The target is an M20/M25/M40 family metallo-hydrolase from Nocardia.

Target sequence: MPSSTTTFPDQLSRLLPEAELVRLAAELTAIPSFTGQETPLAVHVRNALLRNDIHAYHQEVQPGRLQTIARLGPETGTPALLLNGHLDMDPLGHDQPRTPFTARRDGDRLYGAGLHHMKSGLAAILGAAIMVRRSGIALRRPLLLEFVVGELQGGTGTGHALRSGLTADAAVVPEPSSVRRVITRTAGVHKFAVDMPPMDRPADCAVVRDITELLAQVSDFRVEERGLALPYSYCGNDTTHLSRAGIECCLFGPRGAGPDTEHHVLISEMRACADTLALLAARRCG

Starting binder sequence: LARRYRELFAARFEVADEQDAVEQQILQLEAEIAELKASGGGGEEEIEARRERIKELRKESMRYTKEIDALTEQLLEVRRAMRRAQ

Computed backbone of the complex, before any changes:
């Protein structure tokens, strides 16, 4: 039988074993990154990317406040795909894990503060980029990664990246929608100096169709809901700014399972998300 | 060129490891400050000493960032040269 290296989809678990994906998420959990205090995590993420021979650098959004940008493929040209996720995490709440900054695995569940919102999505972005890099696929158009500050402050990091000229044809933000959902419609947030208009994109746009197909290729998960509308749509997040800038974007990310309220993620969803994003990057940028 | 790329990559890898160690020291000191505040009795001198140490470590981390940036630029130039040789 031909080597498993004959097609990219057949290689994914060898390119990034599940234990390594879980370790990526655990490393992110180990570094507190409350809003305004994201810099240590930004440094960690850049060094993790650099160790994998992925070009990465910082943007300084405010004095001493760094975010991380990475790029695979050609040095120039408009990226075909952006994977964007925020570094900042909510304050520790009443339902925090007993050891919030030490990831704890129990079966398919990985517990840790911030894994739900949204460090497991960050692990999926990292995992996808690492798989693309290790595959040796020559990208014809760049893959852009953004690990941004200040989503909880109205998306200040994504705004900075856009003003610096970073853009793409399409974007995915792995907020915890579950991999069973691809969200293209959100509620907006307008209060005081923060204005995050709603994202309102067609439920059947090209990025949604690609994700739907690719998820089915790499997992037993199926996209069950597309688009979504109030009252259960997500509120403002980084897709607000990306959509307003004309980027074809959606939410698609790993989630935990109820009724368990202790912050966690399903490892199987994190795996499926990372694999889908890797295939999407190969399709859009290859 | 490939040997030069590998040497620069290894050097950057080492600097990244040193920076990560510095960042871990900062996290440890911040945890110690939080513990001292939570214990409720005294400790202002001990807290201030740790804040000064953190300030020094943040300067060291920024020096590593600059070193990593310089090594990254050299790696990009070698990569460009390798592409021109193909």
């Amino acid at each position: 039988m031909p080597s498993s290296t004959t097609t990219f989809p057949d290689q994914l678990s060898r390119l990034l074993p599940e234990a390594e994906l879980v370790r990526l998420a655990a490393e992110l959990t180990a570094i507190p990154s409350f809003t305004g205090q994201e810099t240590p995590l930004a440094v960690h993420v850049r060094n993790a990317l650099l160790r994998n021979d992925i070009h990465a650098y910082h943007q300084e959004v405010q004095p001493g406040r760094l975010q991380t940008i990475a790029r695979l493929g050609p040095e120039t040209g408009t990226p075909a795909l952006l994977l964007n996720g925020h570094l900042d995490m909510d304050p520790l709440g009443h339902d925090q894990p007993r050891t919030p900054f030490t990831a704890r695995r129990d079966g398919d569940r990985l517990y840790g503060a911030g894994l739900h919102h949204m460090k497991s999505g960050l692990a999926a972005i990292l995992g996808a980029a690492i798989m693309v890099r290790r595959s040796g696929i020559a990208l014809r158009r760049p893959l852009l990664l953004e690990f941004v500050v200040g989503e909880l402050q109205g998306g200040t990091g994504t705004g900075h990246a856009l003003r610096s000229g970073l853009t793409a044809d399409a974007a995915v933000v792995p907020e915890p929608s579950s991999v069973r959902r691809v969200i293209t419609r959100t509620a907006g947030v307008h209060k005081f100096a923060v204005d995050m208009p709603p994202m309102d994109r067609p439920a059947d746009c090209a990025v949604v169709r690609d994700i739907t197909e690719l998820l089915a290729q790499v997992s037993d998960f199926r996209v069950e809901e597309r688009g979504l509308a109030l009252p259960y749509s997500y509120c403002g997040n980084d897709t607000t700014h990306l959509s307003r800038a004309g980027i074809e974007c959606c939410l698609f990310g790993p989630r935990g399972a109820g009724p368990d309220t202790e912050h966690h993620v399903l490892i199987s969803e994190m795996r499926a998300c990372a694999d889908t994003l890797a295939l999407l990057a190969a399709r859009r940028c290859g | 060129l490939a040997r030069r790329y590998r040497e620069l990559f290894a050097a950057r890898f080492e600097v990244a490891d040193e920076q990560d160690a510095v960042e871990q020291q900062i996290l440890q000191l911040e945890a110690e400050i939080a513990e001292l505040k939570a214990s409720g009795g005294g400790g202002e001198e001990e807290i201030e000493a740790r804040r000064e140490r953190i300030k020094e470590l943040r300067k060291e981390s920024m020096r590593y960032t600059k070193e990593i940036d310089a090594l990254t630029e050299q790696l990009l130039e070698v990569r460009r040269a390798m592409r021109r040789a193909q």

Every structure and effect described here is computed by a predictive model, and none is measured.

## Step 1

How does the starting binder respond to F9Y in helix 1, with D69N and R79D in helix 2?

Prediction: It ranks worse, so the start remains the reference. Phe9 lay against target Arg51 and Asp53; in a shifted pose, Tyr9 hydrogen-bonds to Asp53 and the Leu50 backbone. Asn69 gives up a salt bridge to target Arg46, while Asp79 loses one to target Asp53 and sits near the like-charged Glu75. Lost charge pairing may outweigh the new bonds.

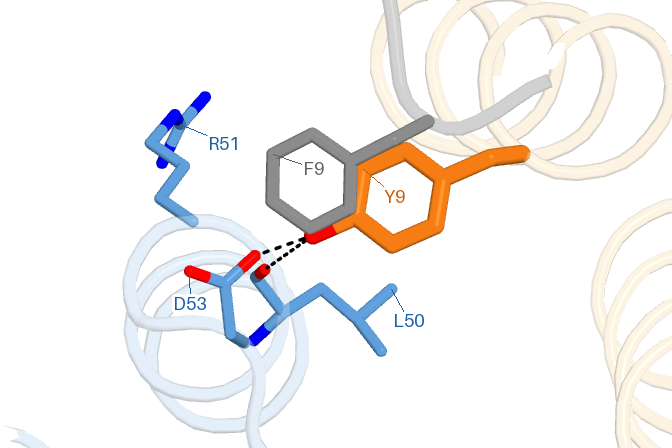
F9Y beside target Leu50, Arg51 and Asp53, with the old side chain gray, the new one orange and target residues blue. Dashes in these pictures mark polar contacts in a single prediction; the text goes by what most predictions agree on, which may be fewer bonds.

## Step 2

What happens with F9K and E30Y in helix 1, plus T65D in helix 2?

Prediction: Predicted affinity increases greatly, and this becomes the reference. Lys9 replaces phenylalanine's packing with a salt bridge to target Asp53. Tyr30 rests on target Gln37, where glutamate had no steady partner. Thr65 only grazed target Arg46 and His58, but Asp65 forms a salt bridge to the first and a hydrogen bond to the second. Complementary charges probably help, though no single mutation can take the credit.

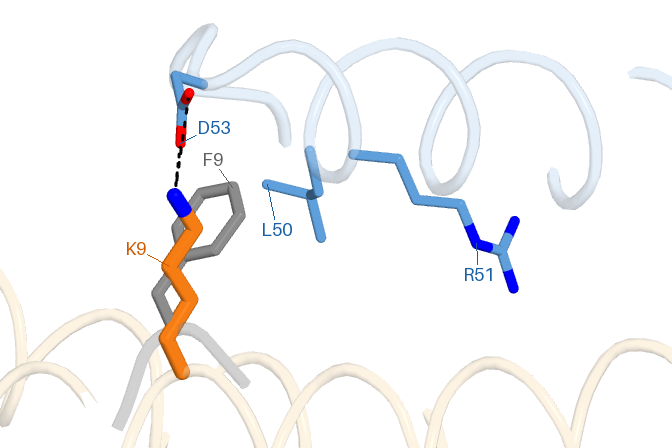
F9K with target Leu50, Arg51 and Asp53.

## Step 3

What do D17E and E23M, both in helix 1, do?

Prediction: The ranking is essentially unchanged, and the reference stays. The longer Glu17 drops aspartate's salt bridge to target Arg51. Met23 keeps glutamate's packing on target Pro40 and Val43 and adds Thr39. This patch seems to accept a long side chain without a charge, although a gain and a loss could be cancelling.

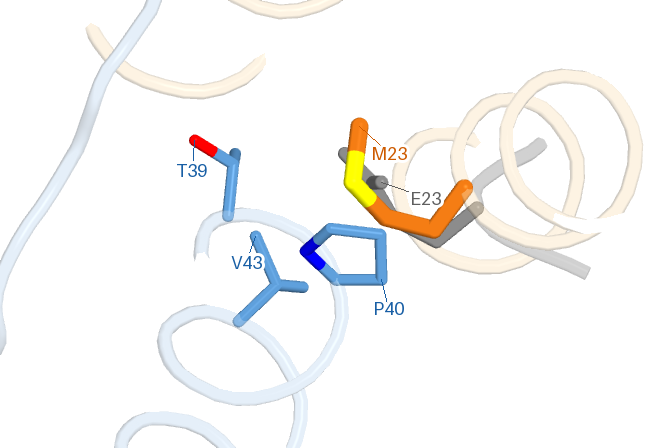
E23M with target Thr39, Pro40 and Val43.

## Step 4

How does the binder fare with F13A in helix 1 and D65H in helix 2?

Prediction: It is predicted to bind far worse. Ala13 loses the contact that phenylalanine's ring made with target Arg51. His65 still touches target His58, but lacks aspartate's hydrogen bond there and its salt bridge to Arg46. Either loss could explain the drop.

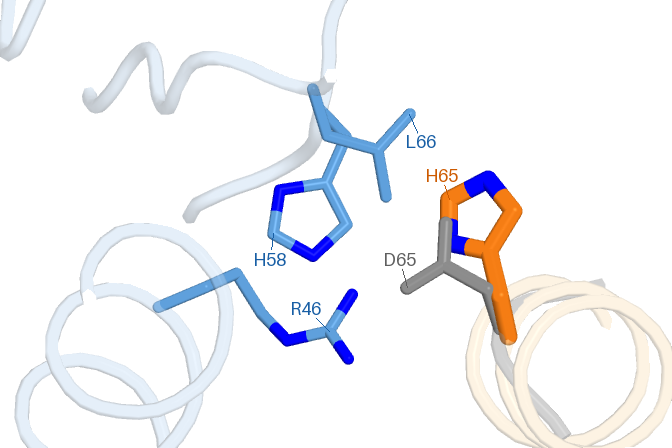
D65H with target Arg46, His58 and Leu66.

## Step 5

What follows from A16P in helix 1 and S61D in helix 2?

Prediction: Predicted affinity decreases sharply. Ala16 sat against target Asn47, whereas Pro16 meets target Leu230, Pro231 and Tyr234 in a different pose. Binder position 61 has no steady contact before or after. Proline lacks the backbone NH that a helix uses for hydrogen bonding, making it the likelier cause.

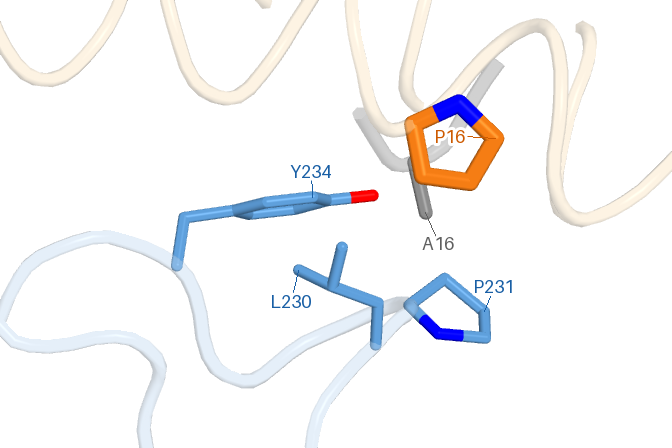
A16P near target Leu230, Pro231 and Tyr234, with the old binder laid onto the new pose.

## Step 6

Where do R12Y and A16S, a turn apart on helix 1, leave the design?

Prediction: It ranks far worse. Tyr12 retains arginine's packing on target Leu50 and adds a hydrogen bond to Asn47. Ser16 only brushes target Asn47 and Arg51, losing alanine's packing on Asn47. Binder Asp20 also loses its salt bridge to Arg51. A polar serine may suit this spot poorly, but the contacts do not explain so large a fall.

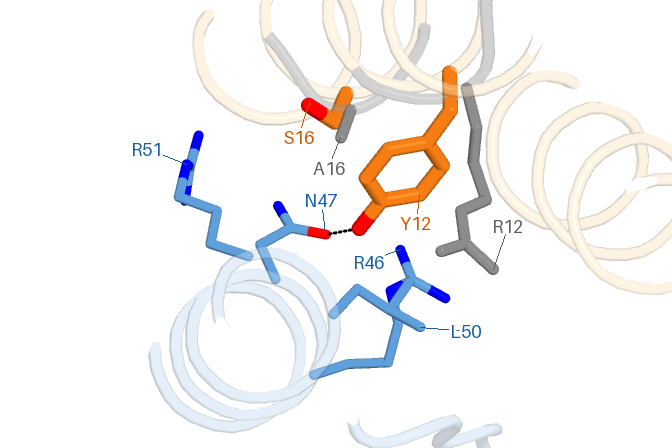
R12Y and A16S with target Arg46, Asn47, Leu50 and Arg51.

## Step 7

What is the effect of Q19R and E23D, midway along helix 1?

Prediction: The binder is expected to bind much worse. Gln19 lay on target Val43 and hydrogen-bonded to Arg46 and Asn47. In a different pose, Arg19 merely skims target Pro231, and Asp23 has lost glutamate's contact with target Pro40 and Val43. Plausibly, Arg46 repels the new arginine, while aspartate is too short for the nonpolar patch.

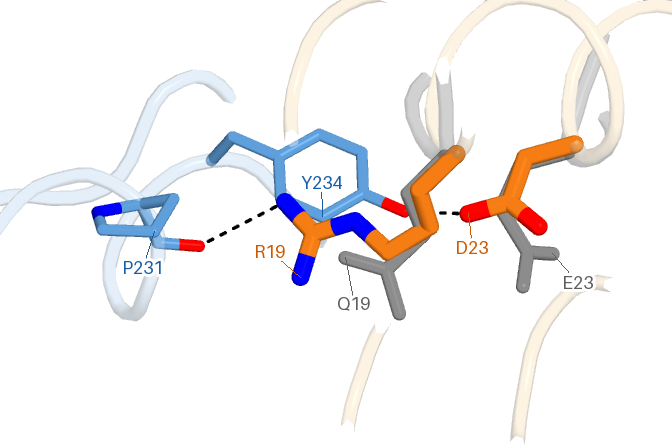
Q19R and E23D near target Pro231 and Tyr234, with the old binder laid onto the new pose.

## Step 8

How do F13I, Q19K and Y30H, spread along helix 1, change the ranking?

Prediction: The design ranks much worse. The pose changes, leaving Ile13 without phenylalanine's contact on target Arg51. Lys19 abandons glutamine's partners and just reaches target Tyr232. His30 trades tyrosine's packing on target Gln37 for contact with Leu152 and a hydrogen bond to Asp90. A positive charge at binder position 19 is again a suspect, though not the only one.

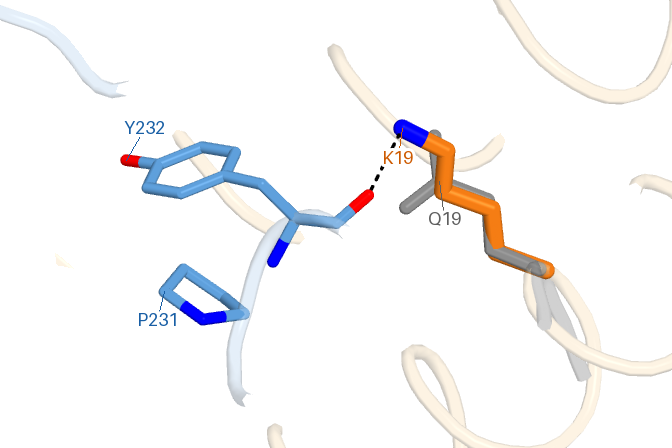
Q19K near target Pro231 and Tyr232, with the old binder laid onto the new pose.

## Step 9

What comes of R12V in helix 1, with I68M and L76H in helix 2?

Prediction: Predicted affinity holds about level, so the reference is kept. Val12 retains little of arginine's packing on target Leu50. Met68 lies against target Arg46 as isoleucine did. Leu76 hardly reached target His55, while His76 hydrogen-bonds to target Glu75. These positions appear to allow some variation.

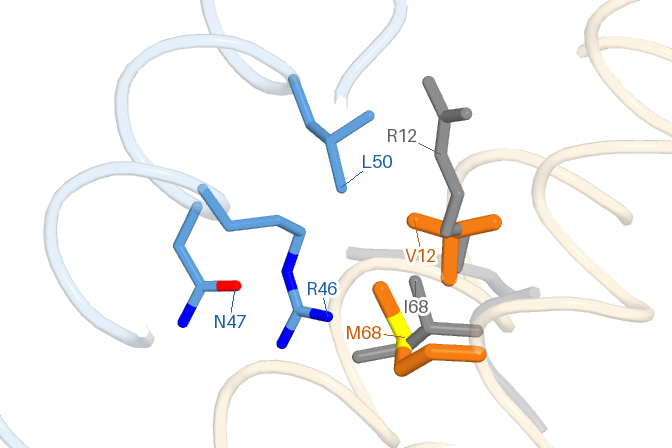
I68M and R12V with target Arg46, Asn47 and Leu50.

## Step 10

How does the design respond to A16M and D20Q in helix 1?

Prediction: It ranks better and becomes the reference. Met16 extends alanine's contact with target Asn47 to Leu50 and Arg51. Gln20 only grazes Asn47, giving up aspartate's hydrogen bond there and its salt bridge to Arg51, and binder Gln19 also loses its bond to Asn47. Methionine's flexible, nonpolar chain may more than repay these losses, though neither mutation is tested alone.

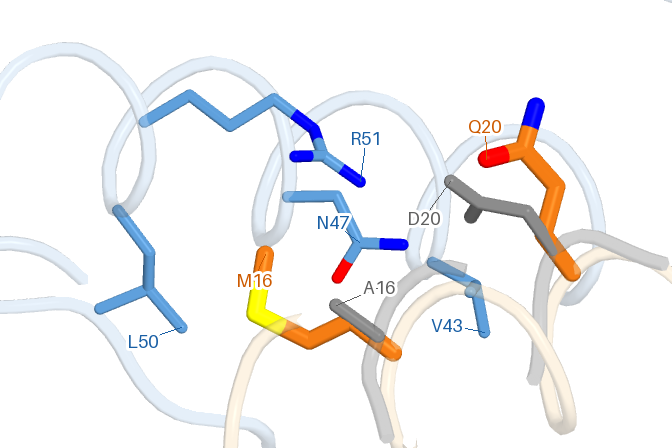
A16M and D20Q with target Val43, Asn47, Leu50 and Arg51.

## Step 11

What happens when helix 1 receives Q20M and E23K?

Prediction: Predicted affinity falls steeply. The model cannot place this variant reliably, so its contacts are unknown. In the reference, Gln20 makes only faint contact with target Asn47, and Glu23 covers target Pro40 and Val43. Reversing the charge at binder position 23 may be unfavorable, but that is conjecture.

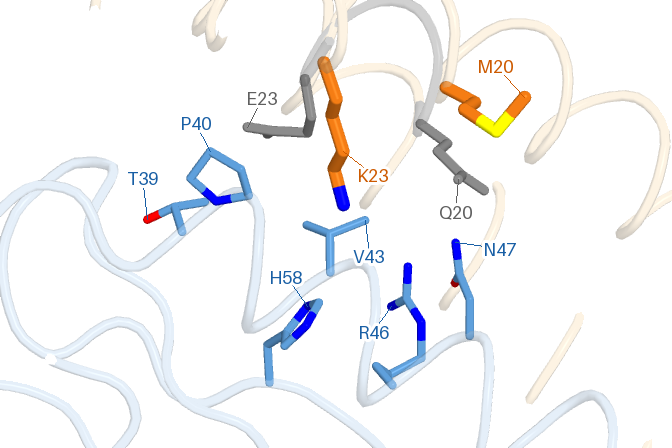
E23K and Q20M laid onto the earlier design's pose, with target Thr39, Pro40, Val43, Arg46, Asn47 and His58.

## Step 12

What is expected of Q19F together with E23D in helix 1?

Prediction: This variant ranks far worse. Binder positions 19 and 23 leave target Pro40, Val43 and Arg46 for a different pose, where Phe19 brushes target Pro231, Tyr232 and Tyr234, and Asp23 meets Cys235. Phenylalanine cannot reproduce glutamine's hydrogen bond to Arg46, but E23D, shared with step 7, could equally be responsible.

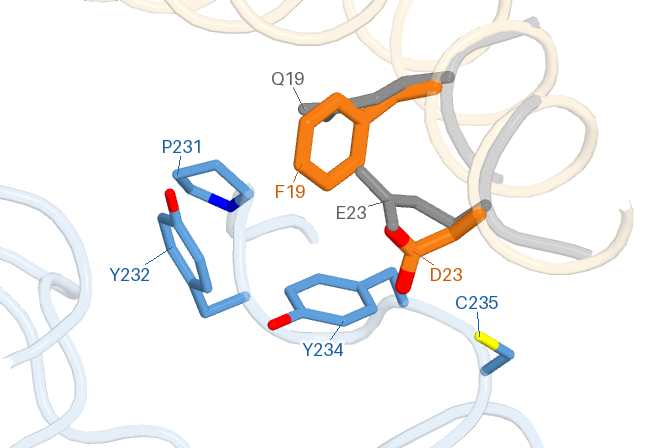
Q19F and E23D near target Pro231, Tyr232, Tyr234 and Cys235, with the old binder laid onto the new pose.

## Step 13

What do R58Q and L76Y, both in helix 2, bring?

Prediction: The binder is predicted to bind about as well, and the reference stands. Gln58 keeps arginine's contact with target Gly64 but loses Thr39. Tyr76 packs against and hydrogen-bonds to target His55, which leucine scarcely reached. These changes may be minor or may offset each other.

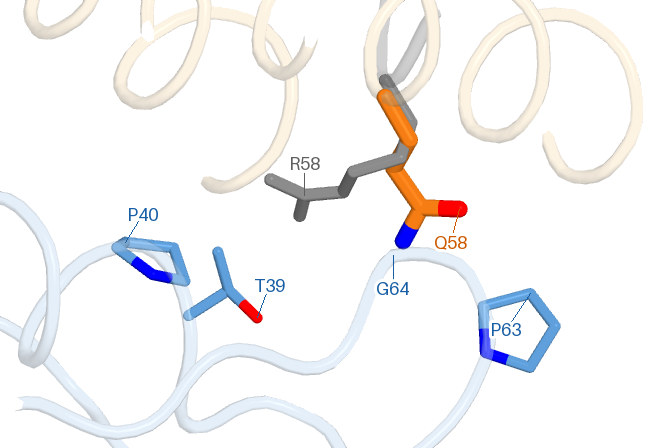
R58Q with target Thr39, Pro40, Pro63 and Gly64.

## Step 14

How does the binder fare with F13Q and Q19I in helix 1?

Prediction: Predicted affinity decreases. Neither new residue finds a steady partner, so Phe13's packing on target Arg51 disappears along with Gln19's contacts to target Val43 and Arg46. As the pose shifts, binder Met16 and Asp17 also lose Arg51. This suggests that Phe13, Gln19 or both help seat the helix.

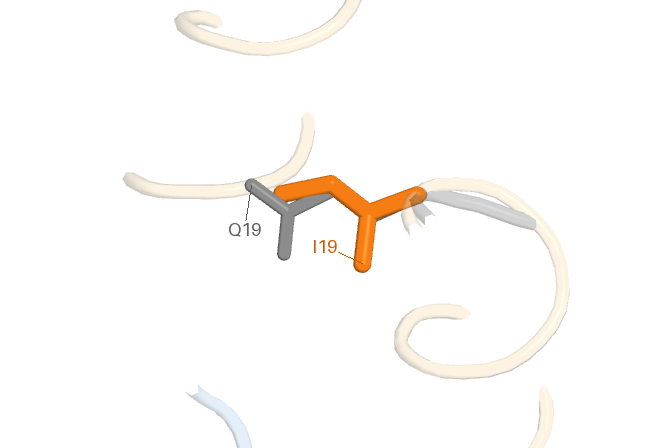
Q19I with the old binder laid onto the new pose, and no target residue close enough to draw.

## Step 15

What results from Q19E and Y30T in helix 1, with L76T in helix 2?

Prediction: The design ranks worse. Glu19 stays on target Val43 and turns glutamine's hydrogen bond with Arg46 into a salt bridge. Thr30 keeps little of tyrosine's contact with target Gln37, and binder Leu27 loses target Ile31. Thr76, like leucine, hardly meets the target. Lost packing around binder position 30 may be the cost, leaving the effect of Glu19 uncertain.

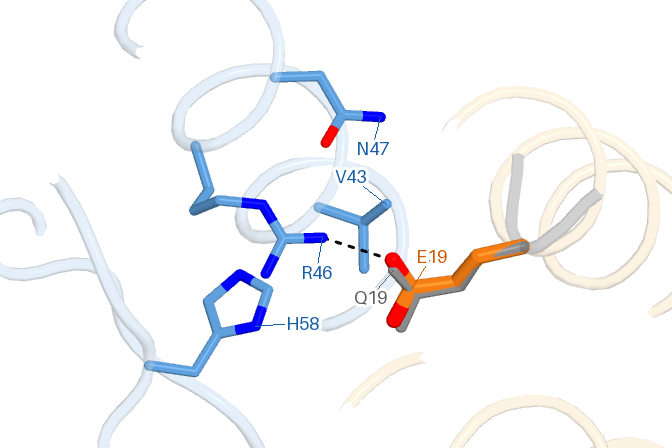
Q19E with target Val43, Arg46, Asn47 and His58.

## What the target wants

The best design is the step 10 reference, which carries F9K, A16M, D20Q, E30Y and T65D. It ranks far better than the start, and its interface is predicted with confidence.

Final binder sequence: LARRYRELKAARFEVMDEQQAVEQQILQLYAEIAELKASGGGGEEEIEARRERIKELRKESMRYDKEIDALTEQLLEVRRAMRRAQ

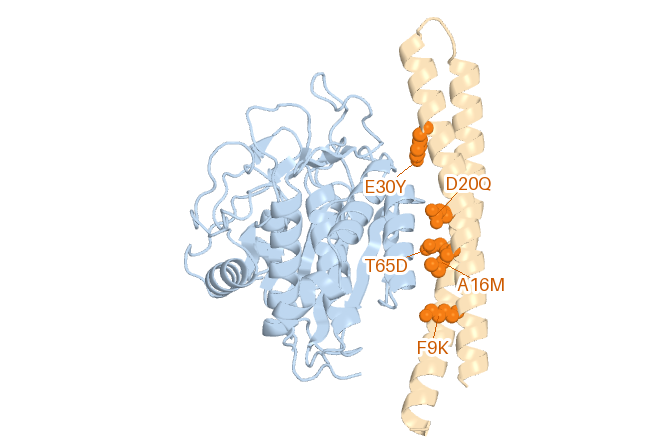
The final complex, with the target pale blue, the binder pale orange and side chains that differ from the start as orange spheres.

Because mutations come in groups, each preference is an inference. The predictions favor complementary charges, with binder Lys9 facing target Asp53 and binder Asp65 facing target Arg46 and His58. They also favor packing along helix 1: Phe13 on target Arg51, Met16 across target Asn47, Leu50 and Arg51, a long glutamate or methionine at position 23 on target Pro40 and Val43, and Tyr30 on target Gln37. Binder Gln19 is favored beside target Val43 and Arg46, while binder positions 58, 68 and 76 appear more forgiving.

The predictions argue against replacing binder Phe13 or Gln19, since every variant that does so ranks worse. They also disfavor designs with proline or serine at binder position 16, aspartate or lysine at 23, histidine or threonine at 30, or histidine at 65.